Editing a nanobody against a phage gp6-like head-tail connector protein

A tyrosine near the end of a helix, flanked by an isoleucine and a leucine, was the landmark of this site on the phage gp6-like head-tail connector protein from Eubacteriales. The structures and binding effects described here all came from computation, and none was measured in an experiment.

Target sequence: MDKESIIENLIIYLGESDKRIISLLVDLACQNVVNRRYPFGYAEEQEQAAIAQYSNVVFRAVVYAYNMQGAEGQSSHSENGVSRSYIEEDKLYTEIVPVCKVL

Starting nanobody (VHH): DVQLVESGGGLVQPGGSLRLSCAASGDISPDSALGWYRQAPGKQRELVATINFNGRTNYADSVKGRFTISRDNAKNTVYLQMNSLRPEDTAVYYCNAIDLDFDGDLLRYWGQGTLVTVSS

Backbone model:
């Protein structure tokens, strides 16, 4: 699935009327996916392939980040909550198998 | 397995009203987003309205103010109240559900469609 399709489905699924919010979260999640897939660099075709291969990770990461933005608006959020959010977000990407550099 | 069954289509005069219903059966998640798409002959399928679990709605500009989407979570049913109907609203209307499984895979379901004809 390409990035534009991911954005369209997430707008519907999350019910968010501001496309810019979803686009930003998708861009960040896609960047994380691609960087973990290709730690030694990549071309545009490889970027698109990684996003398509790990669309499920992008969906989970955006839903997580979107829901955490709501939680961050609550007065009970703390510095420990921020640290815990980072650790939990990093776990979303552990299934990505990095491509080794070809010698 | 999930099935979506539309009903309420028919022939109506311009300015009239119809109410479409879509019953979802099977193992549909309560967190799914439900919606309506339409396809006129020779045109691409287009979004009409959506409603998510939290009751947040989106409408196509062409139907905003005339159509109202609602859902009954207890019955797993989504409704489309269509008022002030115009000839350009003539189409097959498809119910749609979008969900994510635990792995984050997108699950999309379509109904068979119900025909709405707006004509004199």
């Amino acid at each position: 699935m390409d990035k534009e399709s991911i954005i369209e489905n997430l707008i519907i699924y999350l019910g968010e009327s501001d496309k810019r919010i979803i686009s930003l979260l998708v861009d960040l999640a896609c960047q994380n996916v691609v960087n973990r897939r290709y730690p030694f660099g990549y071309a545009e075709e490889q970027e698109q392939a990684a996003i398509a291969q790990y669309s499920n990770v992008v969906f989970r990461a955006v839903v997580y980040a979107y829901n955490m933005q709501g939680a961050e608006g609550q007065s009970s959020h703390s510095e420990n909550g921020v640290s815990r959010s980072y650790i939990e977000e990093d776990k979303l990407y552990t299934e990505i198998v990095p491509v080794c550099k070809v010698l | 397995d999930v099935q979506l069954v539309e009903s309420g289509g028919g022939l109506v005069q311009p300015g009239g009203s119809l109410r479409l219903s879509c019953a979802a059966s099977g193992d549909i998640s309560p967190d799914s987003a439900l919606g309506w798409y339409r396809q006129a002959p020779g045109k691409q399928r287009e979004l009409v309205a959506t409603i998510n679990f939290n009751g947040r709605t989106n409408y196509a500009d062409s139907v905003k103010g005339r159509f109202t989407i609602s859902r009954d979570n207890a019955k797993n049913t989504v409704y489309l109240q269509m008022n002030s109907l115009r000839p350009e609203d003539t189409a097959v209307y498809y119910c749609n559900a979008i969900d994510l499984d635990f792995d984050g895979d997108l699950l999309r379901y379509w109904g068979q469609g119900t025909l709405v004809t707006v004509s004199s």

Numbering is sequential along each chain and follows no antibody scheme. At the start, the binder's Ala33, Thr50, Ile98 and Leu100 covered the target's Ile12 and Tyr13. Its CDR2 loop reached the target's Leu14 to Glu16, while CDR3 extended to Asn9, Asn56, Phe59 and Arg60. Every edit was to the binder, and each design was compared with the baseline, the best design up to that point.

1. Changing glycine 104 to asparagine in CDR3 decreased predicted affinity. The glycine had only grazed the target's Asn56, Phe59 and Arg60, and the variant could not be placed with confidence. Glycine takes little room and allows unusual backbone angles, either of which this loop may have needed.

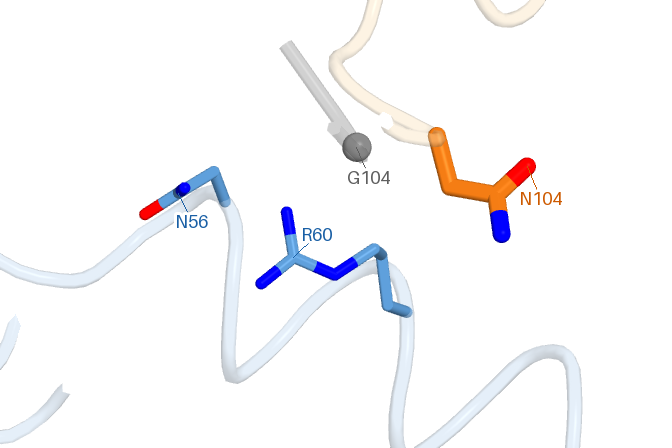
Glycine 104 to asparagine near target Asn56 and Arg60, with the old side chain in gray, the new one in orange and target residues in blue. Here and below, any dashes link polar atoms that lie close in one sampled model; the text counts only contacts that most of the models share.

2. With aspartate 105 to glutamate in CDR3, predicted affinity increased. The aspartate had scarcely reached the target's Asn56, whereas the glutamate packed against it, probably because the extra methylene added reach without altering the charge. This design became the baseline.

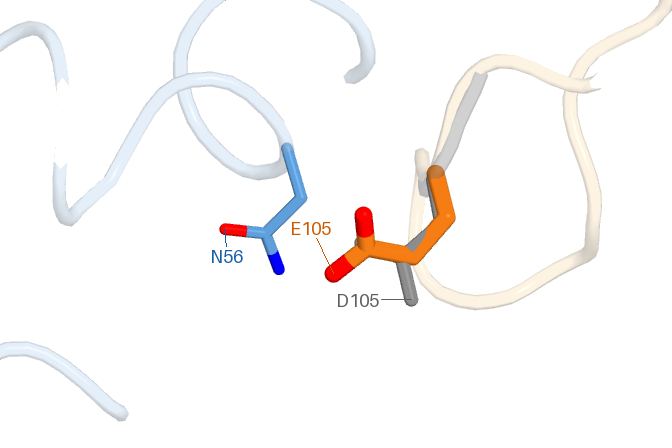
Aspartate 105 to glutamate beside target Asn56.

3. Arginine 108 to isoleucine in CDR3 was predicted to be severely damaging. The arginine had hydrogen-bonded to the target's Asn9, and the variant had no reliable pose. A greasy, branched side chain may have suited this polar spot poorly, so the result did not prove that the bond itself was essential.

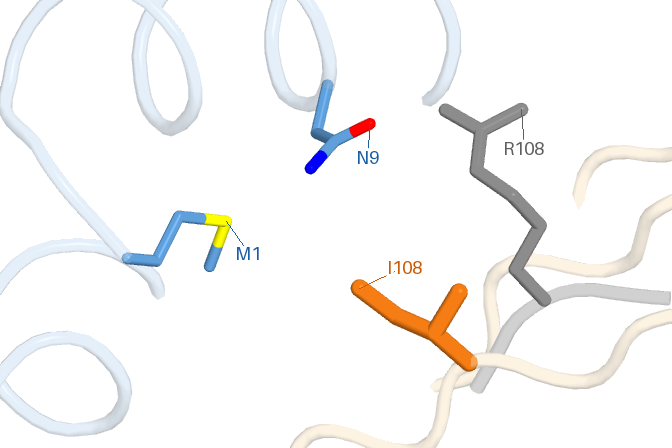
Arginine 108 to isoleucine near target Met1 and Asn9.

4. Predicted affinity decreased sharply with asparagine 52 to aspartate and arginine 56 to tyrosine in CDR2, plus leucine 106 to proline in CDR3. The binder's Asn52 had hydrogen-bonded to the backbone of target Leu14, its Arg56 had engaged Gly15 and Tyr66, and its Leu106 had packed against Met1, Asn9 and Phe59. No dependable pose emerged. Added negative charge near the target's Glu16 or a proline-stiffened loop could have been responsible.

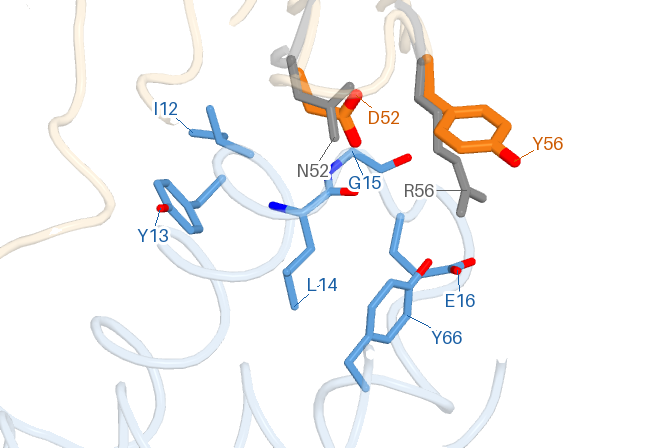
Arginine 56 to tyrosine and asparagine 52 to aspartate, laid onto the earlier pose, near target Leu14, Gly15, Glu16 and Tyr66.

5. Two CDR3 edits, phenylalanine 102 to asparagine and leucine 106 to serine, were together predicted to be damaging. Position 102 lost its faint contact with the target's Arg60. The serine stayed against target Phe59 and hydrogen-bonded to Asn9 but no longer reached Met1, while the binder's Glu105 gained hydrogen bonds to target Ser55 and the Asn56 backbone. The new polar contacts apparently did not repay the loss of hydrophobic surface.

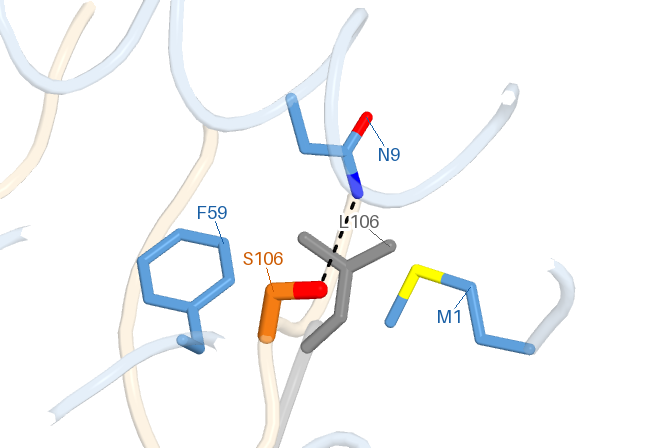
Leucine 106 to serine near target Met1, Asn9 and Phe59.

6. Aspartate 31 to asparagine in CDR1, with aspartate 99 to glutamine and leucine 106 to arginine in CDR3, brought a large decrease in predicted affinity. Both aspartates had only brushed the target's Tyr13, and the variant's placement was uncertain. Putting a charge where leucine had covered target Phe59 was a plausible cause, though this was not tested alone.

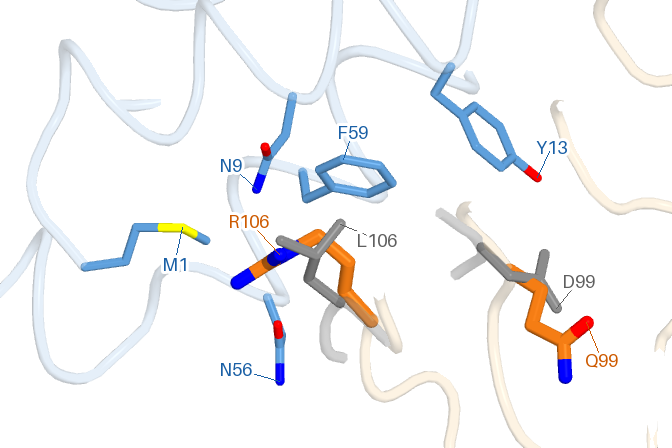
Leucine 106 to arginine and aspartate 99 to glutamine near target Asn9, Tyr13 and Phe59.

7. Arginine 56 to leucine in CDR2, with glutamate 105 to aspartate and arginine 108 to isoleucine in CDR3, was predicted to be highly damaging. The old side chains had contacted the target's Gly15 and Tyr66, Asn56, and Asn9, respectively, and no trustworthy pose remained. Both CDR3 substitutions had already been the less favored option in single edits, so little could be concluded about the leucine.

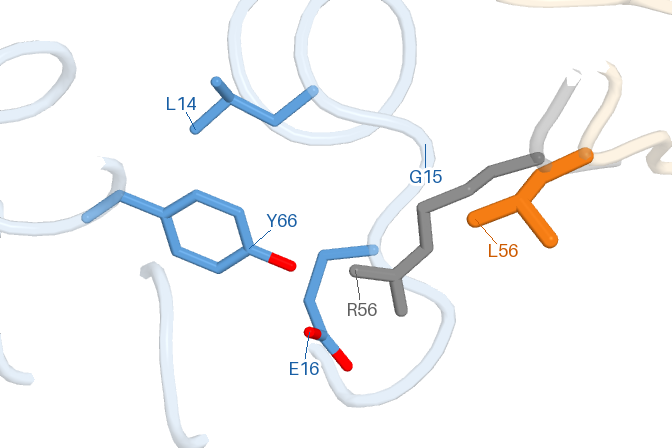
Arginine 56 to leucine near target Gly15, Glu16 and Tyr66.

8. Asparagine 58 to leucine in CDR2 and isoleucine 98 to leucine in CDR3 were jointly predicted to be advantageous. Where the asparagine had skimmed the surface, Leu58 packed against the target's Ile11, Gly15 and Ser17. Leu98 kept the isoleucine's contacts with target Asn9, Ile12 and Tyr13, and the binder's Phe53 now met Tyr13 too. Broader nonpolar coverage was the likely benefit, and both edits entered the baseline.

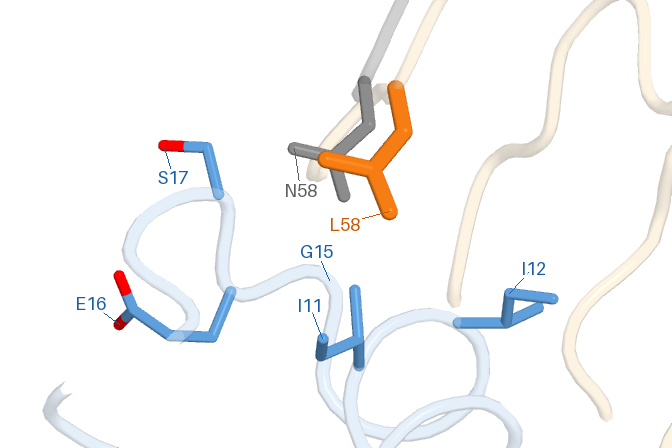
Asparagine 58 to leucine near target Ile11, Gly15 and Ser17.

9. Predicted affinity decreased steeply with leucine 98 to serine in CDR3. The leucine had rested on the target's Asn9, Ile12 and Tyr13, and the variant found no convincing pose. A small polar side chain presumably left the middle of this hydrophobic patch unfilled.

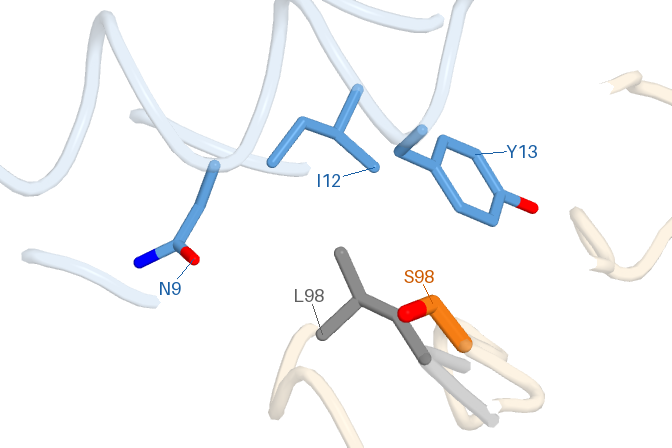
Leucine 98 to serine near target Asn9, Ile12 and Tyr13.

10. Leucine 98 to tyrosine, glycine 104 to methionine and arginine 108 to tyrosine, all in CDR3, were predicted to be very damaging as a set. The pose became unreliable, so neither the packing on target Ile12 and Tyr13 nor the bond to Asn9 could be confirmed. Crowding at 98 or 104 was possible, but the edits could not be separated.

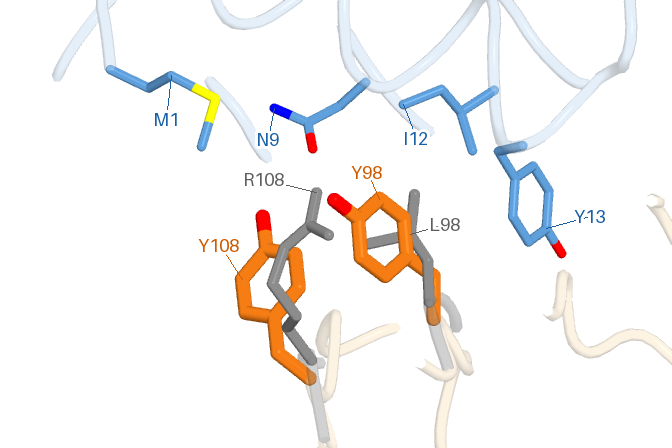
Leucine 98 to tyrosine and arginine 108 to tyrosine, laid onto the earlier pose, near target Asn9, Ile12 and Tyr13.

11. Glycine 104 to lysine in CDR3 greatly decreased predicted affinity. The lysine made only glancing contact with the target's Asn56. Meanwhile, the binder's Asp103 lost its backbone hydrogen bond to that residue, and its Phe53 left target Tyr13. These wider losses suggested that replacing the glycine had disturbed the loop's shape or seating.

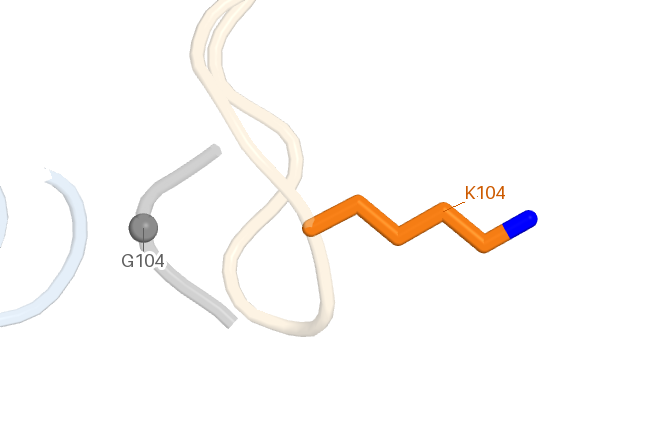
Glycine 104 to lysine, with the old binder laid onto the new pose.

12. The CDR3 pair aspartate 99 to isoleucine and leucine 100 to phenylalanine was predicted to be damaging. Position 99 lost its light touch on the target's Tyr13. Phe100 kept the leucine's contacts with target Tyr13 and Phe59 and added Arg60, and the backbone of the binder's Asp31 gained a hydrogen bond to Tyr13. The contacts did not explain the decrease.

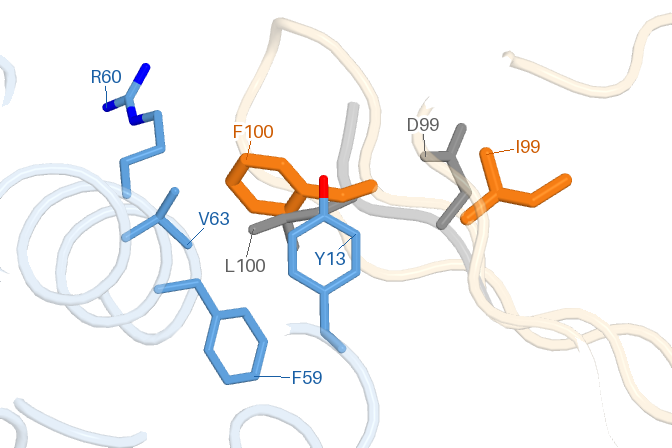
Leucine 100 to phenylalanine and aspartate 99 to isoleucine near target Tyr13, Phe59 and Arg60.

13. With leucine 58 to threonine in CDR2, predicted affinity decreased. The leucine's packing on target Ile11, Gly15 and Ser17 disappeared, as did the contact between binder Phe53 and target Tyr13. Threonine was probably too short and polar for this patch, which supported a role for Leu58 in the gain of design 8.

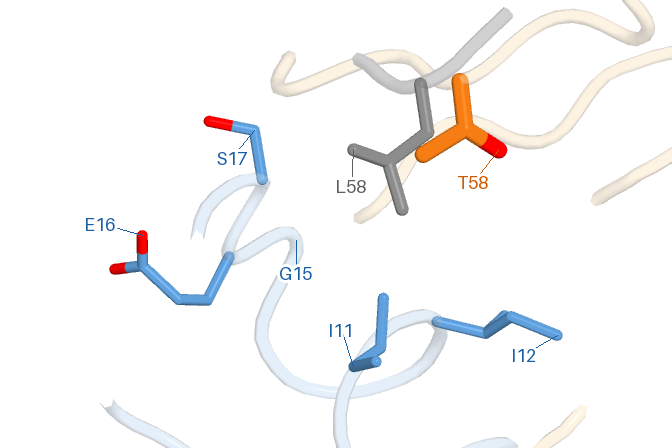
Leucine 58 to threonine near target Ile11, Gly15 and Ser17.

14. Leucine 100 to tyrosine, aspartate 103 to phenylalanine and glycine 104 to glutamine in CDR3 together decreased predicted affinity. Tyr100 spread beyond the target's Tyr13 and Phe59 to Arg60 and Val63, and the binder's Phe102 reached target Leu92. However, positions 103 and 104 lost steady contact, including the backbone hydrogen bonds from 103 to target Asn56 and Arg60. Replacing the glycine may again have displaced the loop.

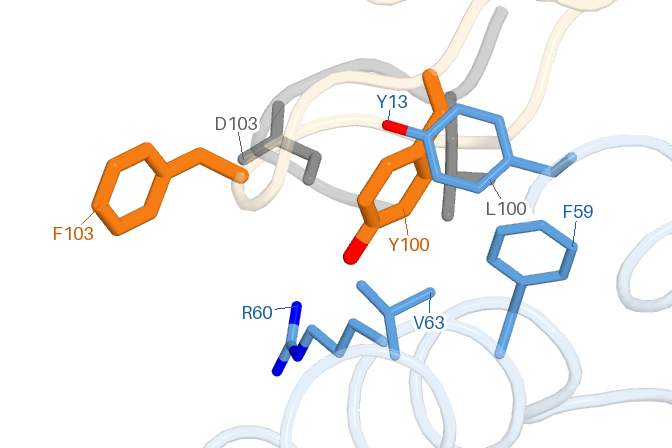
Leucine 100 to tyrosine and aspartate 103 to phenylalanine near target Tyr13, Phe59, Arg60 and Val63.

15. Serine 32 to alanine in CDR1, asparagine 52 to serine in CDR2 and arginine 108 to asparagine in CDR3 increased predicted affinity. Ala32 came lightly against the target's Tyr13, and the binder's Ala33 packed there as its Phe53 withdrew. Ser52 still packed on target Leu14 but lacked the asparagine's hydrogen bonds to the Tyr13 and Leu14 backbone, and Asn108 gave up the bond to target Asn9. Those bonds were evidently dispensable here. Smaller side chains may have allowed closer seating, though the contacts offered no clear explanation. All three edits joined the baseline.

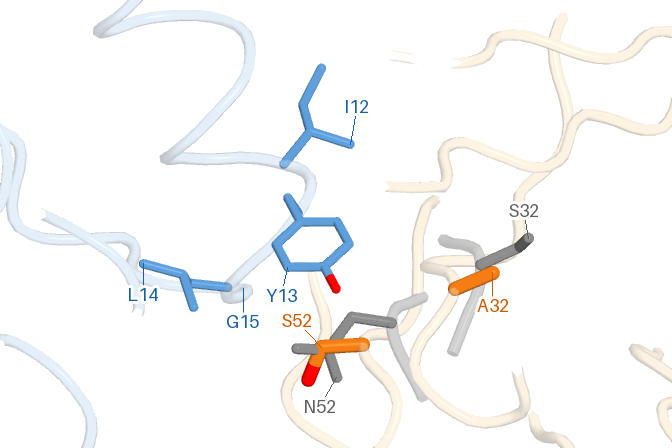
Asparagine 52 to serine and serine 32 to alanine near target Tyr13 and Leu14.

16. A large decrease in predicted affinity followed serine 52 to tyrosine in CDR2, with leucine 98 to alanine and leucine 100 to isoleucine in CDR3. The old residues had covered the target's Asn9, Ile12 to Leu14, and Phe59, and the variant could not be positioned reliably. The tyrosine may have crowded the target's backbone while the alanine left a gap.

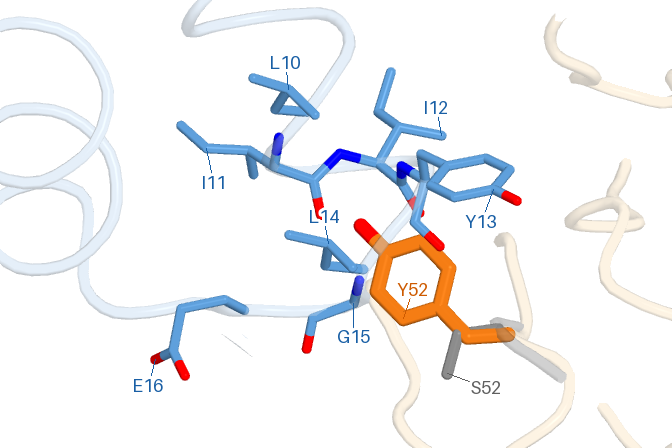
Serine 52 to tyrosine, laid onto the earlier pose, near target Tyr13, Leu14 and Gly15.

17. Aspartate 31 to glutamate in CDR1 was predicted to be tolerated, with about the same affinity. Either side chain only grazed the target's Tyr13, so the extra length seemingly found nothing to engage. The baseline kept aspartate.

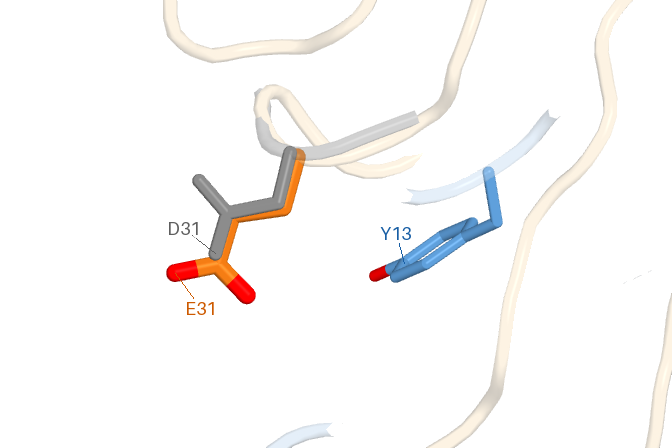
Aspartate 31 to glutamate beside target Tyr13.

18. Predicted affinity was essentially unchanged by aspartate 103 to glycine in CDR3. The hydrogen bond to the target's Asn56 came from the binder's backbone and survived, which probably explained why the side chain mattered little. The edit was not carried forward.

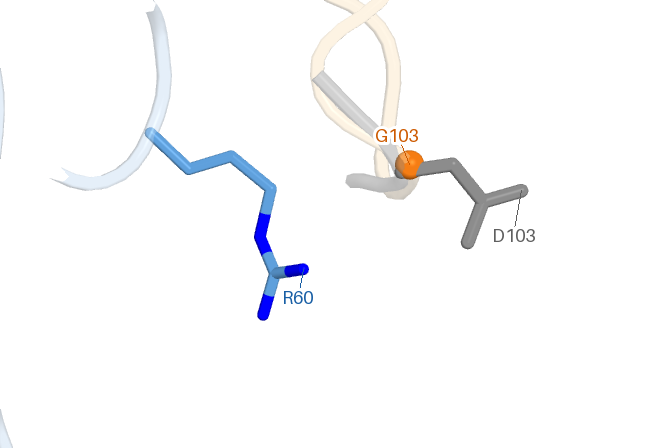
Aspartate 103 to glycine near target Arg60.

19. Asparagine 54 to glycine in CDR2, with leucine 98 to phenylalanine and aspartate 103 to phenylalanine in CDR3, was predicted to be damaging. Position 54 stayed out of contact, while 98 and 103 kept their partners. The binder's Ser52 and Arg56 gained hydrogen bonds to the target's Leu14 backbone and its Leu100 reached Val63, but framework Leu47 lost target Ile12. The ring at 98 may have shifted the fit, although no edit was isolated.

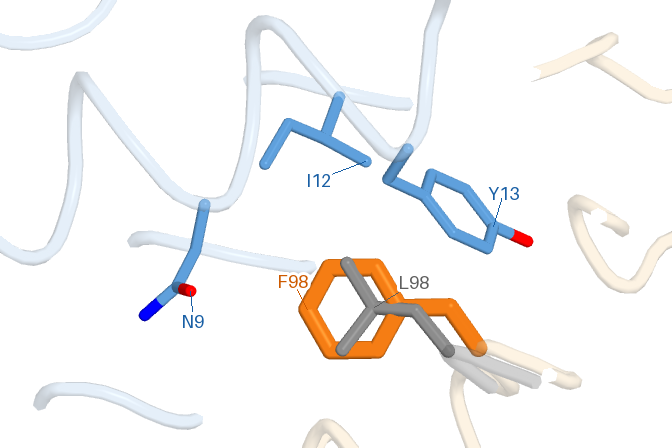
Leucine 98 to phenylalanine near target Asn9, Ile12 and Tyr13.

Design 15 was the best overall, with predicted affinity far above the start and a moderately confident modelled interface. It carried Ala32, Ser52, Leu58, Leu98, Glu105 and Asn108.

Final sequence: DVQLVESGGGLVQPGGSLRLSCAASGDISPDAALGWYRQAPGKQRELVATISFNGRTLYADSVKGRFTISRDNAKNTVYLQMNSLRPEDTAVYYCNALDLDFDGELLNYWGQGTLVTVSS

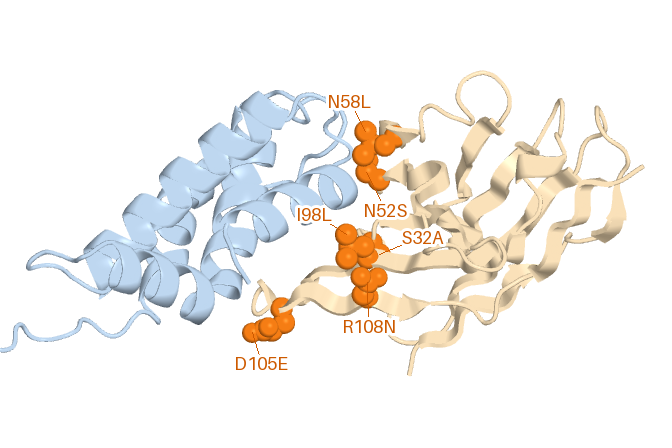
The final complex, with the target in pale blue, the binder in pale orange and side chains that differ from the start as orange spheres.

For this target, the predictions favored mostly aliphatic cover around its Ile12 and Tyr13. The binder's Leu98 sat at the center, supported by Ala33, Leu47 and Thr50, while Leu100 bridged target Tyr13 and Phe59. Leucines were also favored at binder position 58, against target Ile11, Gly15 and Ser17, and at 106, against Asn9 and Phe59. The best design paired a small binder Ser52 with target Leu14 and formed a salt bridge from binder Arg56 to target Glu16. Near the target's Asn56, the predictions favored glycine at binder position 104, glutamate at 105 and a backbone hydrogen bond from 103, whose side chain could be spared.

They argued against replacing the binder's Gly104, shrinking its Leu98 or Leu58, or putting isoleucine at 108, where the polar arginine and asparagine both fitted. Aromatics at 52, 98 or 100 and replacements for Leu106 also appeared unfavorable, though only in combination with other edits. Overall, well-fitted hydrophobic packing was a better guide to predicted affinity than extra hydrogen bonds or bulk.